# Stepwise replacements in a minibinder against a DUF448 domain-containing protein

The target is a DUF448 domain-containing protein from Brevibacterium.

Target sequence: MCIGCRGRAPAGQLLRLVSQPGSPPHVRVDPDRSLPGRGASIHRTEQCWSAALKKNAFARALRSPGIRVPDWASIDHGKWLSKMDTQQ

Starting binder sequence: PPPEYTKEELLDMFNSFVDQIFEDKEVRKITKEKLADAFEKNKDKDNDALYDILDEIIDEIADEVQ

All structures and binding outcomes described here are computed predictions, not measurements.

Step 1. M13L/E60D is made in the starting design, the first parent. Binder M13, in helix 1, rests against target P65, while E60, in helix 3, only grazes target R6. Swapping in the pair is predicted to give a stronger binder, which becomes the parent. L13 keeps the proline contact and D60 forms a salt bridge with R6, although binder D63 stops packing against that arginine. The added charge pair may explain the gain, but neither replacement is tested alone.

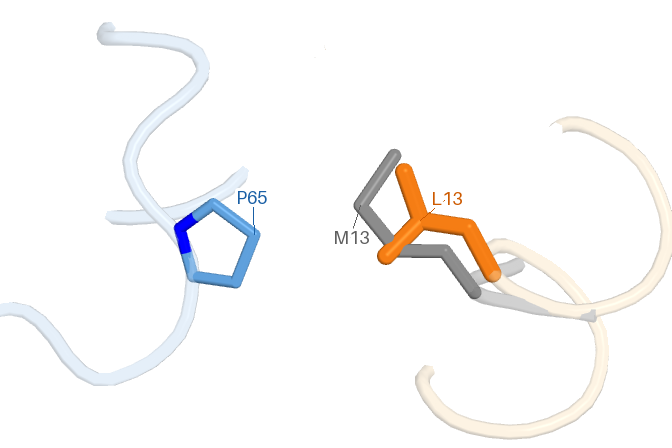
M13L beside target P65, with the old side chain in gray, the new one in orange and the target in blue. In every panel, a dashed line is a polar contact in that particular model; only those that persist from model to model count as bonds in the text.

Step 2. F17L/D60N replaces a ring lying against target R60 and the aspartate paired with target R6. The predicted outcome is a loss of affinity, and the parent stays. L17 touches target N56 and R60, and N60 holds R6 through a hydrogen bond. Losing the aromatic surface, the salt bridge or both probably accounts for the decline.

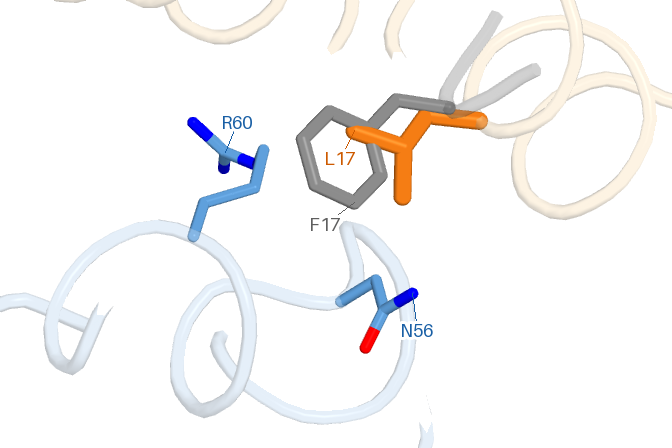
F17L with target N56 and R60.

Step 3. L13I/I21D/D52Y/D59T alters four interface residues. L13 touches target P65, I21 lies against target K55 and N56, D52 pairs with target R63, and D59 bridges target R6, K55 and R60. This variant is expected to bind far less tightly than the parent and is dropped. It cannot be placed reliably on the target. Plausibly, removing two acids from basic partners while charging a nonpolar contact is more than the interface tolerates.

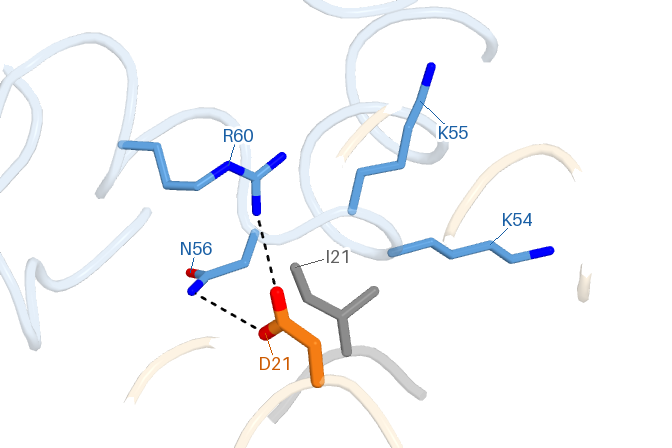
I21D with target K54, K55, N56 and R60.

Step 4. In F17E/Y51W/D55A/E64A, three of the old residues engage target R60: F17 by packing, D55 by packing and a salt bridge, and Y51 by a hydrogen bond to its backbone. Y51 also touches target R63, while E64 has no steady partner. The modelled interface is far worse than that of the parent, which is kept. W51 retains the hydrogen bond and E17 forms a salt bridge with R60, but A55 only packs there, and binder D59 loses its bridge to target K55. An acid at position 17 apparently cannot make up for these losses.

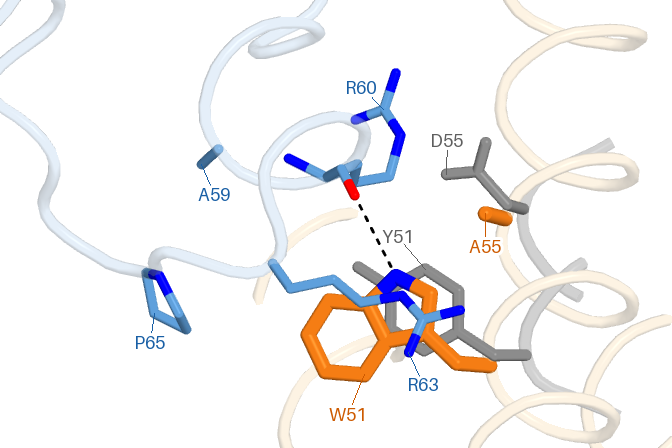
Y51W and D55A with target A59, R60, R63 and P65.

Step 5. D55E/D63Q changes two aspartates, D55 paired with target R60 and D63 with target R6 and K55. In predicted binding, the variant is far inferior to the parent and is discarded. E55 keeps its salt bridge, whereas Q63 only brushes target C5, R6 and K55. The longer side chains may fit poorly among these basic residues, though their effects cannot be separated.

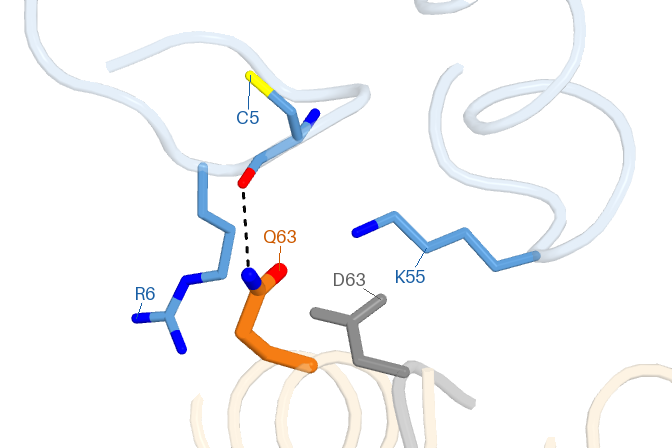
D63Q with target C5, R6 and K55.

Step 6. E4Y/F17W replaces a loop residue with no lasting target contact and the phenylalanine against target R60. For binding, the pair is computed to be beneficial, and both replacements enter the parent. Y4 remains unengaged, while W17 spans target A59, R60 and P65. The larger ring is the likelier source of the gain, since it can cover the arginine and its nonpolar neighbours together, but it is not tested separately.

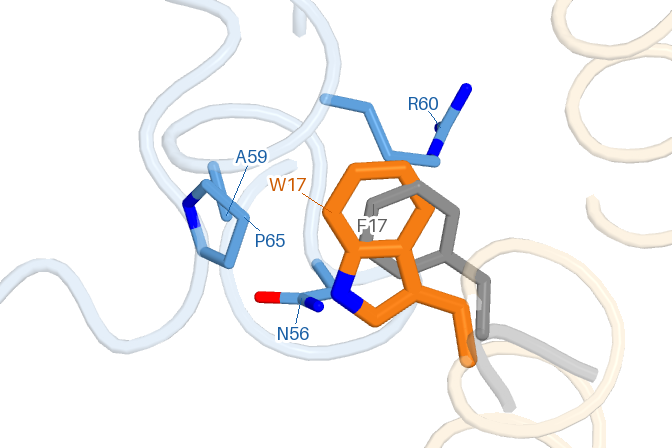
F17W with target N56, A59, R60 and P65.

Step 7. V18A/N47S changes residues in helices 1 and 3, neither in steady contact with the target. Swapping them in is predicted to leave an equally good binder, so the parent is retained. The smaller side chains also find no partner, consistent with positions that contribute little to the interface.

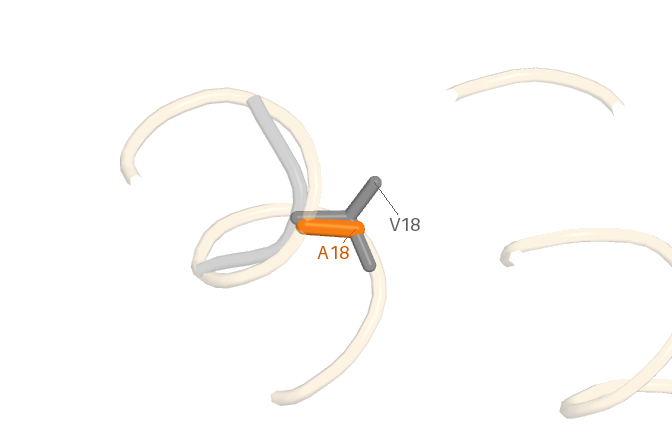
V18A, with no target residue near enough to draw.

Step 8. P3S/L10I/K34L/A49E changes the N-terminal loop and all three helices, at positions lacking stable target contacts. The predicted outcome is a gain of affinity, and all four replacements are carried forward. None of the new residues engages the target. Elsewhere, binder P1 settles against target R63, and binder D63 loses its bridge to target K55. These contacts do not clearly explain the gain; an effect on the binder's fold or overall charge is possible.

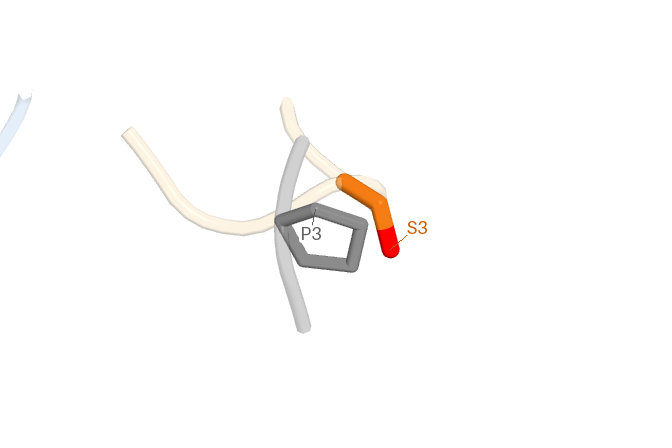
P3S, with no target residue close enough to show.

Step 9. L13K/W17L/D48T/D60E alters L13 and W17, which together cover target A59, R60 and P65, along with D48 and D60, which pair with target R63 and R6 respectively. Taken as a whole, the variant is expected to bind far less tightly than the parent and is set aside. No dependable bound arrangement emerges. A lysine facing a basic surface, a smaller residue at position 17 and the loss of an acid could all contribute.

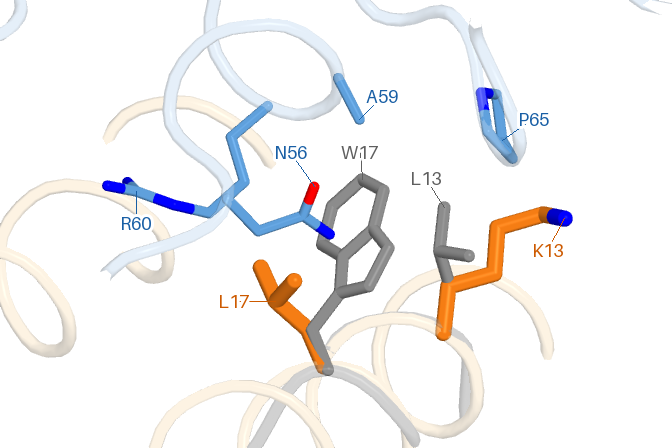
W17L and L13K laid onto the parent's pose, with target N56, A59, R60 and P65.

Step 10. P1D/W17Q/Y51E/I58Q replaces P1 and Y51, which lean on target R63, and W17 and I58, which lean on target R60. Y51 also bonds to the R60 backbone. The predicted interface is far worse, and the parent stands. The model finds no convincing placement for the variant. All four new residues are polar, suggesting that the arginines need nonpolar surface to lie against and that extra negative charge is no substitute.

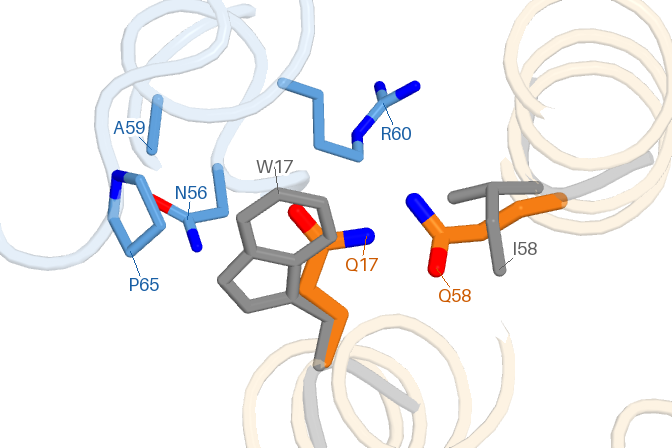
W17Q and I58Q laid onto the parent's pose, with target N56, A59, R60 and P65.

Step 11. N47S/I61V shortens two helix 3 residues that have no regular target partner. In modelled binding, the variant is on par with the parent and is not adopted. Neither new residue engages the target. Binder P1 loses its contact with target R63, which suggests that this contact matters little.

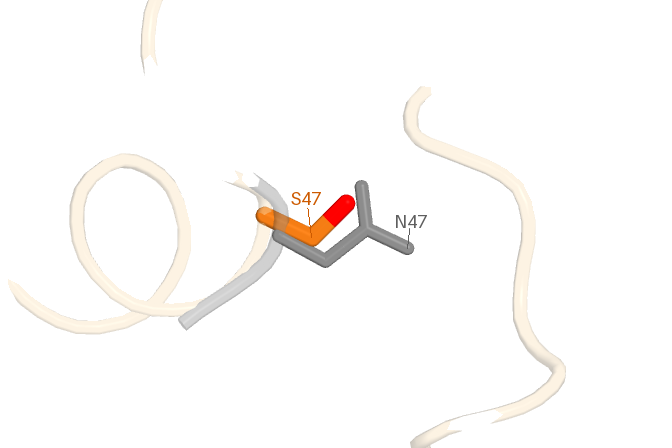
N47S, with no target residue within drawing range.

Step 12. A62V/D63S replaces the alanine against target K55 and the aspartate paired with target R6. For binding, the pair is predicted to be very harmful and is rejected. V62 still touches K55, but S63 hardly reaches R6, and binder D55 no longer packs against target R60. Valine is bulkier than alanine and less suited to a helix, so it may unsettle helix 3 just where serine provides little hold.

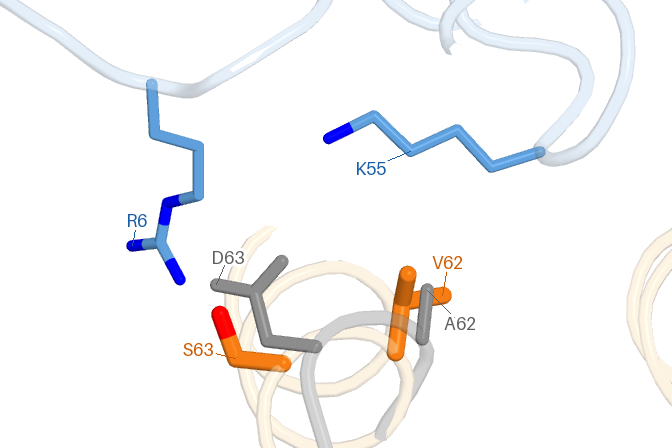
D63S and A62V with target R6 and K55.

Step 13. I21V/D55S/D60R/D63L changes the isoleucine against target K55 and N56, plus three acids: D55 pairs with target R60, and D60 and D63 with target R6. Swapping in this set is expected to leave a much weaker binder, so the parent remains. V21 loses N56, S55 hydrogen-bonds to target R60, L63 rests on R6, and the binder's new arginine has no steady partner. Although binder D59 gains a bridge to R6, exchanging three acids for neutral or basic residues probably spoils the charge match.

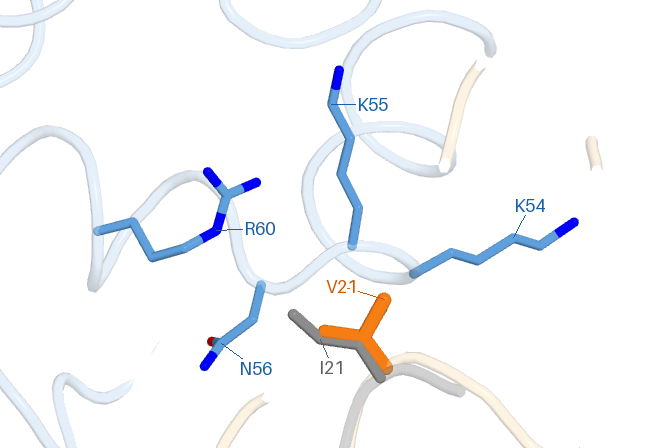
I21V with target K54, K55, N56 and R60.

Step 14. D12A/D46S removes two acids, in helix 1 and a loop, that make no persistent target contact. The predicted outcome is essentially no change in affinity, and the parent is kept. The new residues stay unengaged, while binder D59 and D63 gain bridges to target R6 and K55 respectively, without evident benefit. The location of an acid seems to matter more than the binder's total charge.

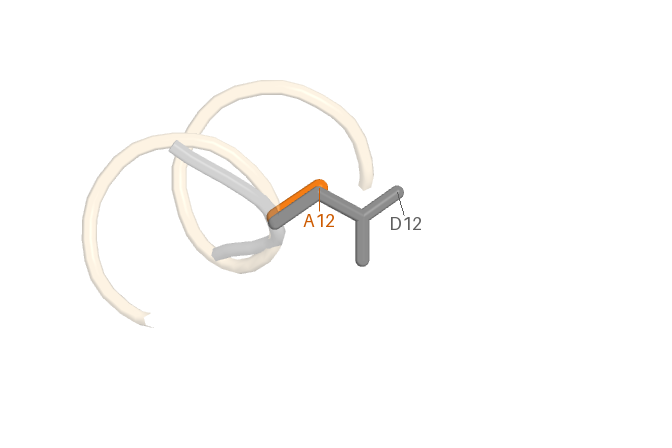
D12A, with no target residue near enough to appear.

Step 15. D48N/A62P replaces D48, which holds target R63 through a salt bridge and a backbone hydrogen bond, and A62, which touches target K55. The variant is modelled as binding far less tightly than the parent and is dropped. N48 still hydrogen-bonds to R63, but P62 loses K55. Binder D59 also loses its bridge to K55, and binder D63 switches from target R6 to K55. Proline lacks the backbone hydrogen that a helix uses and may distort the end of helix 3.

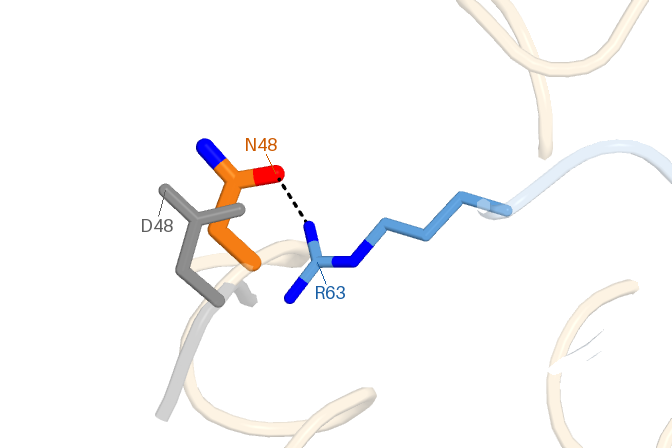
D48N with target R63.

Step 16. D48S/D63N neutralizes aspartates paired with target R63 and R6 respectively. The computed interface is about equal to that of the parent, which stays in place. S48 hydrogen-bonds to R63, N63 hydrogen-bonds to target K55, and binder D59 picks up a bridge to R6. These two charges appear dispensable when other polar contacts take over, which also points toward the proline as the main problem in step 15.

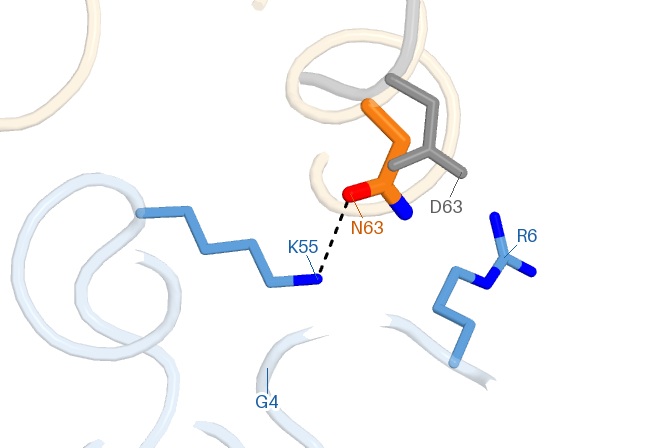
D63N with target G4, R6 and K55.

Step 17. D48A/Y51L/A62E/D63N alters helix 3, where D48 and Y51 engage target R63, Y51 bonds to the backbone of target R60, A62 touches target K55 and D63 pairs with target R6. In predicted binding, the variant is far inferior to the parent and is discarded. Its position on the target is too uncertain to assign contacts. Since D63N is tolerated in step 16, the likelier causes are the lost tyrosine, a nonpolar residue at 48 or crowding at 62.

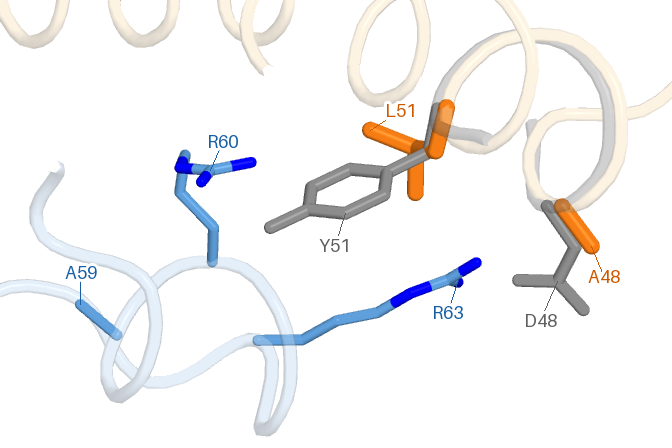
Y51L and D48A laid onto the parent's pose, with target A59, R60 and R63.

Step 18. I21V/Y51W changes the isoleucine against target K55 and N56 and the tyrosine that engages target R60 and R63. For binding, the pair is predicted to be harmful and is not carried forward. W51 reproduces the tyrosine's contacts, but V21 loses N56 and binder W17 loses target A59. The shorter valine may leave a gap, or the larger ring at 51 may shift the neighbouring packing.

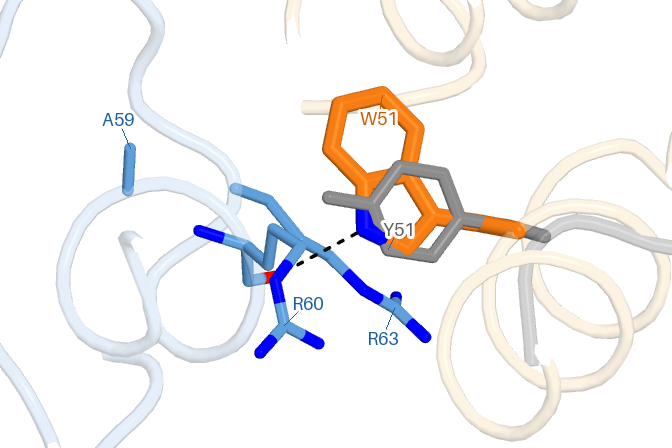
Y51W with target A59, R60 and R63.

The best design is the parent established in step 8. It carries P3S/E4Y/L10I/M13L/F17W/K34L/A49E/E60D, has a confidently modelled interface and is predicted to bind far better than the starting design.

Final binder sequence: PPSYYTKEEILDLFNSWVDQIFEDKEVRKITKELLADAFEKNKDKDNDELYDILDEIIDDIADEVQ

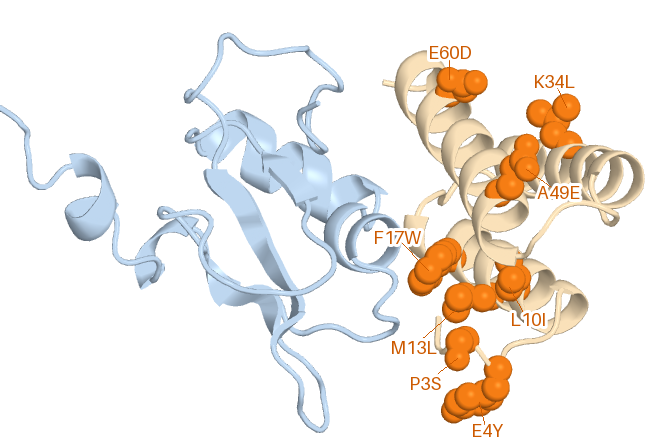
The final complex, with the target in pale blue, the binder in pale orange and side chains that differ from the start as orange spheres.

Against this target, the predictions favor an acidic helix 3 facing the basic residues R6, K55, R60 and R63. Binder D48 and D52 pair with target R63, D55 and D59 with target R60, D59 also with target K55, and D60 and D63 with target R6. Every variant that replaces D52, D55, D59 or D60 fares worse, although always alongside other replacements. Serine at 48 together with asparagine at 63 is tolerated, with both still hydrogen-bonding to the target.

The predictions also favor close nonpolar packing around those charges. On the binder, this means tryptophan at 17 over target A59, R60 and P65, leucine at 13 beside P65, isoleucine at 21 against target K55 and N56, and isoleucine at 58 against R60. Tyrosine suits binder position 51, where it bonds to the target backbone and supports target R63, and a small, helix-friendly alanine suits position 62. Judging from combined replacements, the predictions disfavor shrinking the residues at 17 and 21, making the packing positions polar, placing a larger residue or proline at 62, and trading the central acids of helix 3 for neutral or basic side chains.